# Shaping a nanobody against XisI

XisI is a protein from cyanobacteria (Cyanophyceae), and the sequence used here may be a single domain of it. The binding site is largely helical, with nonpolar side chains set among glutamates and lysines.

Target: MERLEYYRECIQKLLMEYSQGKTIDGEIDIEIIFDTQRDRYLLVNLGWNEHRRIYNCILHLEIKNGQIWIQRNQTDIKIAEKLVEIGIPKQDIILGLQPVYVREDTGFGVA

Starting nanobody: QVQLVESGGGLVQAGGSLRLSCAASGYTSSIFNYGWFRQAPGKEREGVAAMSDSSGSTLYADSVKGRFTISRDKGKNTVYLQMDSLKPEDTATYYCAAVTMGSGGSLNKQWGQGTQVTVSS

This is the structural model for those sequences.
């Protein structure tokens, strides 16, 4: 249980710090969506680019069965590497945005 | 900038105990977490324990869980690794690390110089 608490704290702080001060043209913000009960952590771009509605999930992490899944990353963050840097073992990091046969060659977990 | 200095390593018999210390100095207010790592000859450096600076939550490698305890004295900016029930396979150079987090989620990892732990059978 303390391992999961460490994972939750790491995820929330990384995503919070990434999102701070990030505004594109003053009309697009990053919406922070954290559900610690279901362990779902999202960053969503919301706003307008002139006449175009912007609504796009740019980062989606989750915890399943004690492992951190990276389900979507449209950011410039190397999020898996950052998680390793703060001490999370590679086998507990799942590149969910890749098919299973690719994950076998990454050095991260396969699930 | 954060500087880290380890101490407390040495030679100990199997089943014995050691306590490593890591004194942090410099700009310590930016520290996100502390960690202990180890590297045996011919092996990759591996994580042993980590502790969040803010909550005190901890993470341990399976190989040391129940035997090693990370702790800290916030007043002295010092992190400890209590190592009990030591085994010959725990022989390694042990490194203290601190990760600082800046704006935008940037991370910088600072390492100590390492302290040798040798466990004889």

Numbering is sequential along each chain rather than by an antibody scheme. Structures and outcomes alike are computed, with the effect of each swap inferred from a model of the complex rather than measured.

At the start, the binder's CDR2 loop meets the target's Tyr6 and Glu9, CDR1 reaches Cys10, Lys13 and Ile86, and CDR3 runs from Glu17 to Glu85. Each round alters the baseline, the best design so far. Swapped residues always belong to the binder, and the partners they touch belong to XisI.

## The surface around the target's Lys13 and Leu14

Round 1 tries Leu107His, a probable impairment of binding, and a large one. Leu107 in CDR3 rests against the target's Leu14, Lys82 and Glu85, whereas the variant cannot be placed reliably. A polar ring may be a poor partner for leucine and the carbon stems of those charged residues.

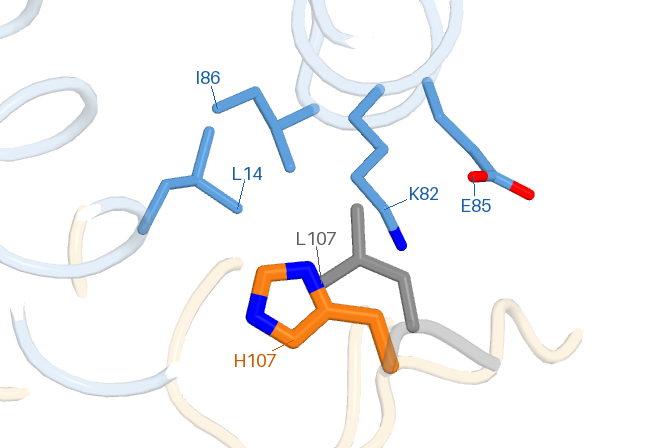
Leu107His, overlaid on the earlier pose near Leu14, Lys82 and Glu85, with the old side chain gray, the new one orange and target residues blue. In every panel, a dashed line is a polar contact in that particular model; the text follows the consensus of the predictions, so the two can differ.

In round 2, Phe32Ile leaves the predicted hold much looser. The CDR1 phenylalanine lies against the target's Cys10, Lys13 and Ile86, but isoleucine yields no trustworthy complex. Both are hydrophobic, so branching next to the backbone may be the difficulty.

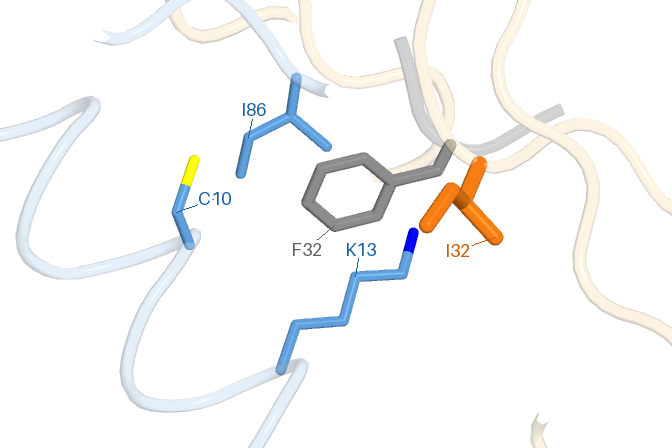
Phe32Ile beside the target's Cys10, Lys13 and Ile86.

Round 3 introduces Phe32Leu/Ser52Phe/Ser55Thr, and predicted affinity is about unchanged. Leu32 gives up the target's Cys10, which Phe52 now touches along with Tyr6, Glu9 and Lys13. Hydrogen bonds to Glu9 vanish at binder positions 52, 54 and 55, as do those from Ser54 to Lys13 and Gly104 to Glu17. New packing may offset these losses. The baseline stays.

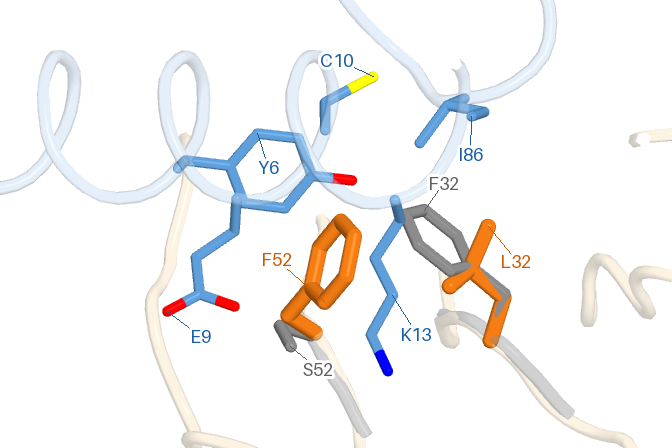
Ser52Phe and Phe32Leu with the target's Tyr6, Glu9, Cys10, Lys13 and Ile86.

With Met101Tyr in round 4, expected affinity is compromised. Methionine spans the target's Lys13, Leu14 and Glu17, while tyrosine reaches only Glu17. The binder's Phe32 gains a backbone hydrogen bond to Lys13, but Gly104 and Gly105 lose theirs to Glu17 and Lys82. The rigid ring appears to unsettle CDR3.

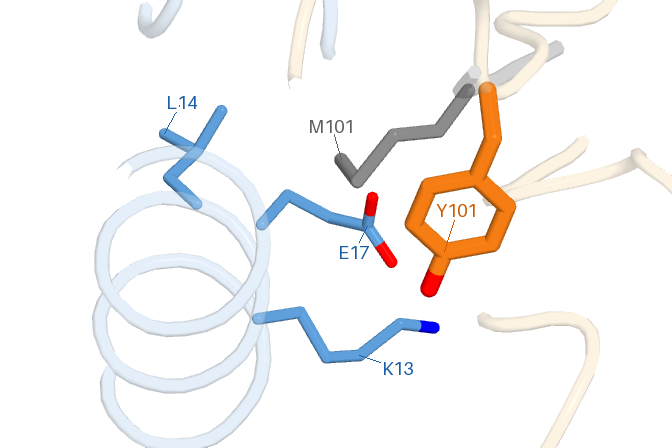
Met101Tyr beside the target's Lys13, Leu14 and Glu17.

Gly105Asn, in round 5, probably impairs binding severely. Asparagine keeps the backbone hydrogen bond to the target's Lys82 and adds contact with Glu17 and Tyr18. However, the binder's Met101 leaves Lys13 and Leu14, and Gly104 loses its bond to Glu17. The amide may cost its neighbours more than it contributes.

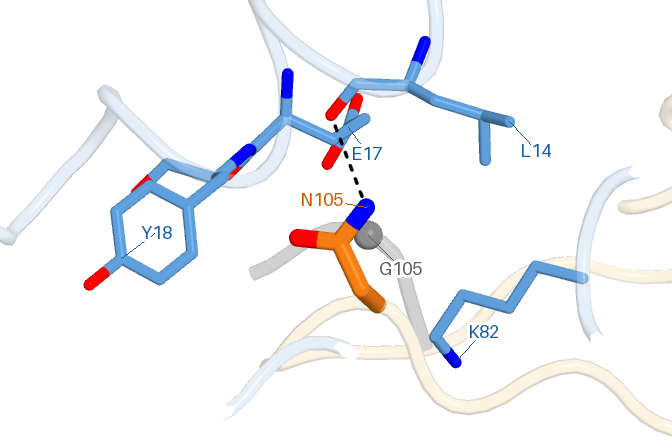
Gly105Asn among the target's Leu14, Glu17, Tyr18 and Lys82.

In round 6, Phe32Tyr greatly loosens the modelled grip. No dependable pose replaces phenylalanine's fit against the target's Cys10, Lys13 and Ile86. The only addition is a hydroxyl, which may lack room or a hydrogen-bonding partner there.

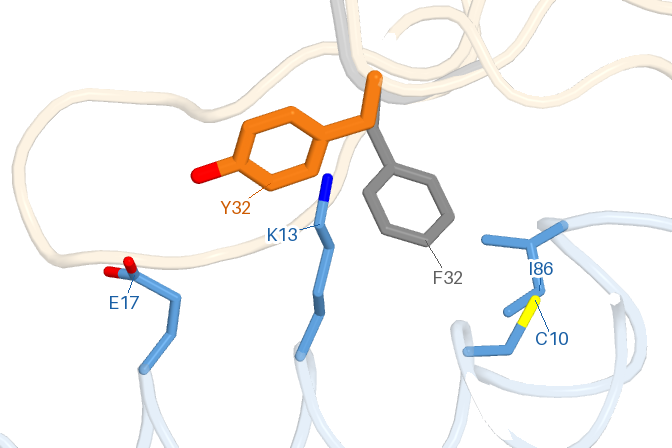
Phe32Tyr, overlaid on the earlier pose near the target's Cys10, Lys13 and Ile86.

## The CDR2 and CDR3 flanks

Round 7 introduces Ser57His/Thr58Arg/Lys109Asn, which decreases predicted affinity. His57 keeps serine's hydrogen bond to the target's Glu9 and adds Tyr6 contact. Arg58 forms a salt bridge and a backbone hydrogen bond with Glu2, which threonine only grazes. Meanwhile, Asn109 loses lysine's bond to the Glu85 backbone, and the binder's Met101 leaves Lys13. No single swap can be blamed, but a new salt bridge is evidently no guarantee of a gain.

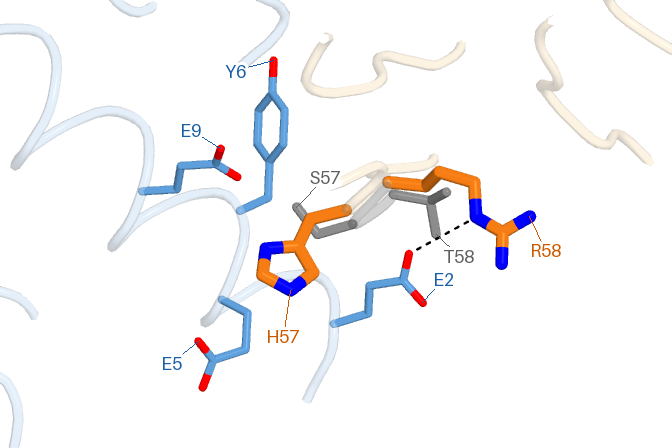
Ser57His and Thr58Arg with the target's Glu2, Glu5, Tyr6 and Glu9.

For Ser52Leu/Gly104Tyr/Gly105Val in round 8, expected affinity is improved, and this becomes the baseline. Leu52 trades serine's hydrogen bond for packing across the target's Tyr6, Glu9 and Cys10. Tyr104 retains a backbone bond to Glu17, reaches Tyr18, Asp76 and Ile77, and hydrogen-bonds to Asp76. Val105 keeps the backbone bond to Lys82 while nestling against Glu17, Tyr18 and Lys82.

Although the binder's Met101 and Leu107 lose touch with Leu14, the larger side chains plausibly bury more surface overall. Nonpolar valine may suit position 105 better than asparagine, though the credit belongs to the set.

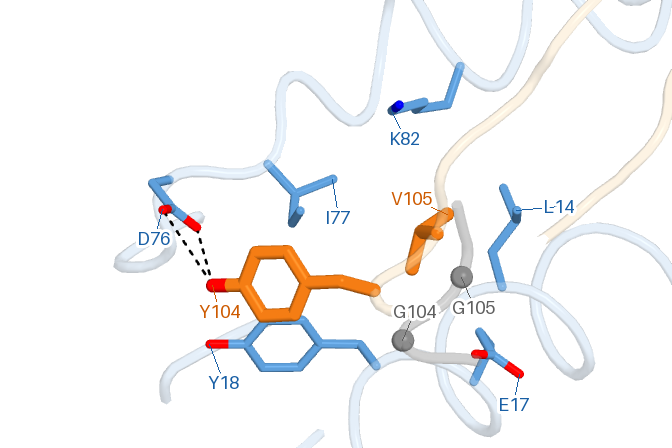
Gly104Tyr and Gly105Val with the target's Glu17, Tyr18, Asp76, Ile77 and Lys82.

Round 9 tries Ser55Arg/Gly102Pro/Tyr104Ser, probably a major setback for binding. The variant has no convincing placement. It removes the serine bonded to the target's Glu9, stiffens CDR3 where glycine skims Glu17, and deletes the ring lying on Tyr18 and Ile77. Any of these could be responsible.

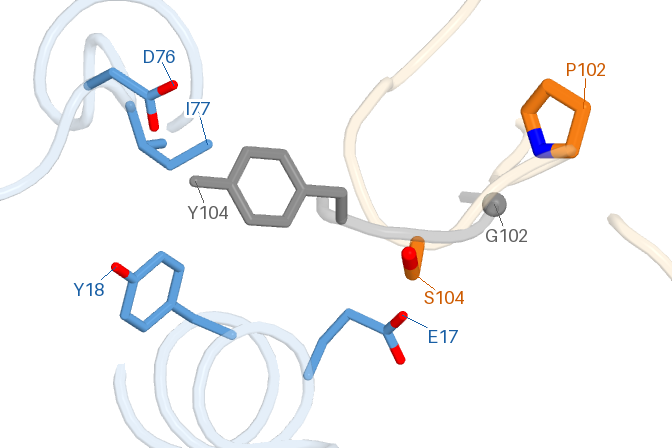
Tyr104Ser and Gly102Pro, overlaid on the earlier pose near the target's Glu17, Tyr18, Asp76 and Ile77.

In round 10, Met101Leu leaves the predicted hold much as it was. Methionine now touches only the target's Glu17, and leucine adds Leu14. The binder's Val105 gains Ile77, but Tyr104 loses Tyr18 and its hydrogen bonds to Glu17 and Asp76. These shifts seem to cancel, and methionine stays.

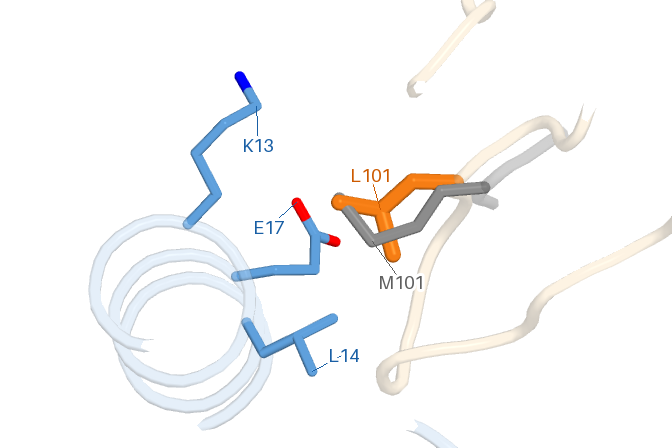
Met101Leu beside the target's Lys13, Leu14 and Glu17.

## Around the target's Tyr6 and Ile86

Introducing Ser57Ala in round 11 increases predicted affinity, and the swap is carried forward. Alanine retains contact with the target's Tyr6 but cannot hydrogen-bond to Glu9, while the binder's Thr58 gains a backbone bond to Glu2. The lost bond may be dispensable because Ser54 and Ser55 also lie by Glu9, and a plain methyl group may sit better against the ring.

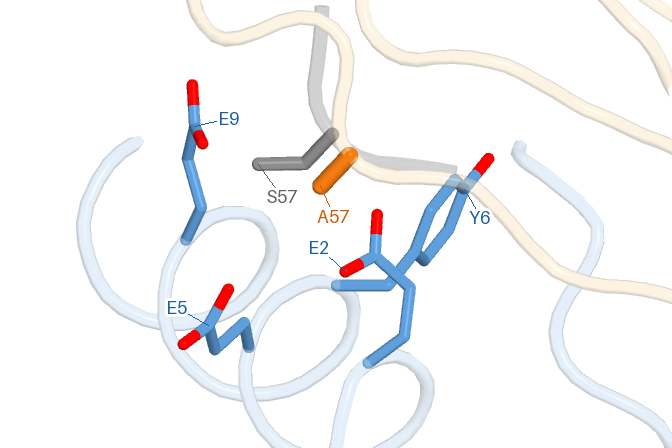
Ser57Ala with the target's Glu2, Glu5, Tyr6 and Glu9.

With Leu59Tyr in round 12, expected affinity suffers. Leucine fits against the target's Arg3, Tyr6 and Tyr7, whereas tyrosine exchanges Tyr7 for Pro89. The binder's Val99 and Leu107 gain Ile86, but Ala57 leaves Tyr6 and Thr58 loses its bond to Glu2. The larger ring may displace CDR2.

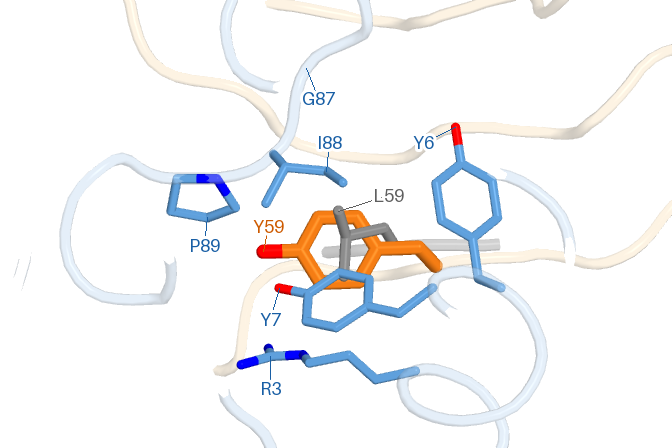
Leu59Tyr among the target's Arg3, Tyr6, Tyr7 and Pro89.

Round 13 tries Phe32Leu alone, probably a wash for binding, and phenylalanine stays. Leucine keeps the target's Lys13 and Ile86 but misses Cys10. The binder's Ser54 gains a hydrogen bond to Lys13 as Tyr104 loses one to Glu17. Unlike isoleucine, leucine shares phenylalanine's unbranched first side-chain carbon, which may explain the tolerance.

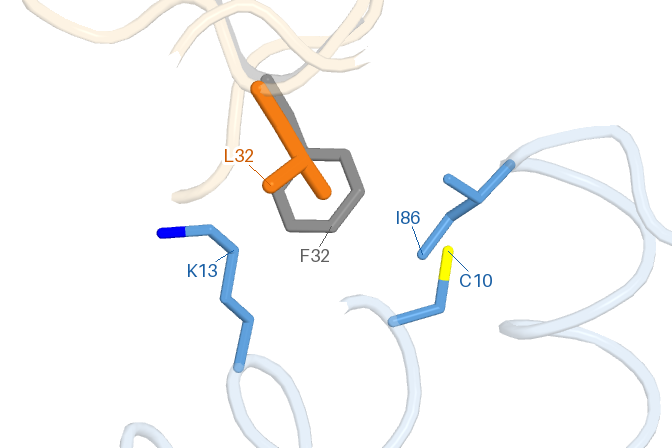
Phe32Leu beside the target's Cys10, Lys13 and Ile86.

In round 14, Ala50Tyr tightens the modelled hold and joins the baseline. Alanine touches only the target's Tyr6, while tyrosine extends from there to Ile86 and Gly87. Filling that space appears to outweigh the loss of backbone hydrogen bonds from the binder's Thr58 to Glu2 and Tyr104 to Glu17.

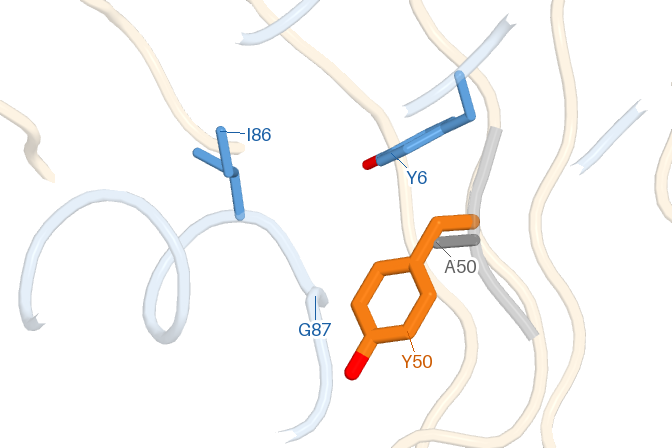
Ala50Tyr with the target's Tyr6, Ile86 and Gly87.

Introducing Thr58Asp in round 15 sharply decreases predicted affinity. Threonine only brushes the target's Glu2, Arg3 and Tyr6, yet the variant has no credible pose. Repulsion from Glu2 is a possible cause, consistent with the salt bridge that arginine forms from this position in round 7.

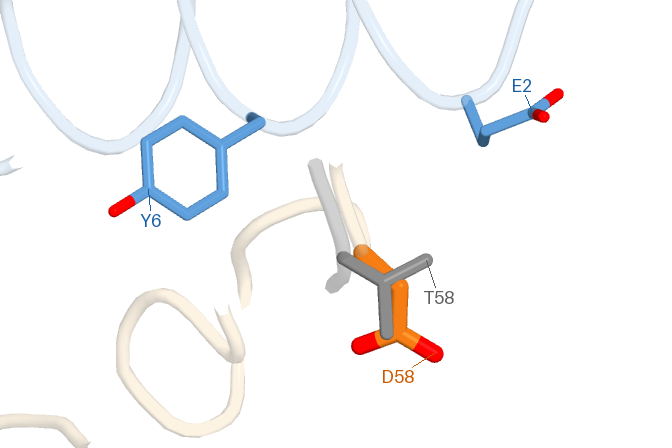
Thr58Asp, overlaid on the earlier pose near the target's Glu2 and Tyr6.

For Leu59Phe in round 16, expected affinity is reduced. Phenylalanine keeps leucine's contacts with the target's Arg3, Tyr6 and Tyr7 and adds Pro89, but the binder's Tyr50 loses Ile86 and Val105 loses Leu14. Since both aromatic replacements fare worse, ring bulk is a likelier cause than tyrosine's hydroxyl.

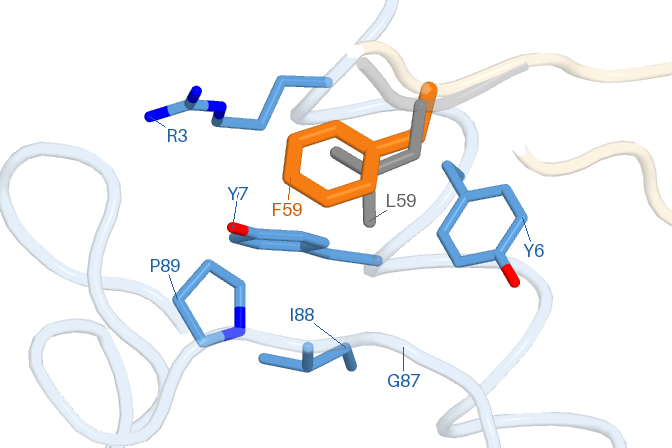
Leu59Phe among the target's Arg3, Tyr6, Tyr7 and Pro89.

## The interface as a whole

The best design is the round 14 baseline, carrying Ala50Tyr/Ser52Leu/Ser57Ala/Gly104Tyr/Gly105Val. It has a confidently modelled interface and is predicted to bind far better than the starting nanobody.

Final nanobody: QVQLVESGGGLVQAGGSLRLSCAASGYTSSIFNYGWFRQAPGKEREGVAYMLDSSGATLYADSVKGRFTISRDKGKNTVYLQMDSLKPEDTATYYCAAVTMGSYVSLNKQWGQGTQVTVSS

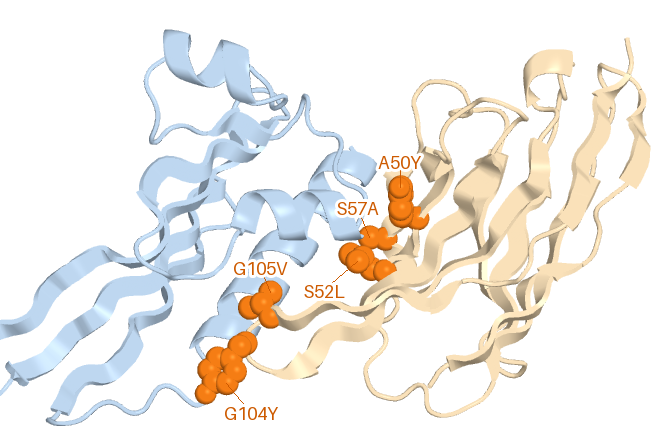
The final complex, with XisI pale blue, the binder pale orange and side chains that differ from the start as orange spheres.

The predictions favor close packing around the target's Tyr6, Cys10 and Ile86. On the binder, this means tyrosine at 50, leucine at 59, and phenylalanine or leucine at 32, with alanine preferred to serine at 57. Leu52, Tyr104 and Val105 are favored as a group, although Tyr104 is not among the main contacts of the final model. CDR3 is well served by aliphatic side chains: methionine or leucine at 101, valine at 105 and leucine at 107.

Hydrogen bonds persist around this packing, from the binder's Asn33 to Tyr6 and the Ile86 backbone, Ser54 and Ser55 to Glu9, the Val105 backbone to Lys82, and Lys109 to the Glu85 backbone. Their individual worth is untested.

The predictions argue against isoleucine or tyrosine at binder position 32, aspartate at 58, aromatic rings at 59, tyrosine at 101, asparagine at 105 and histidine at 107. Overall, they favor side chains that fill available space on XisI without dislodging the packing around them.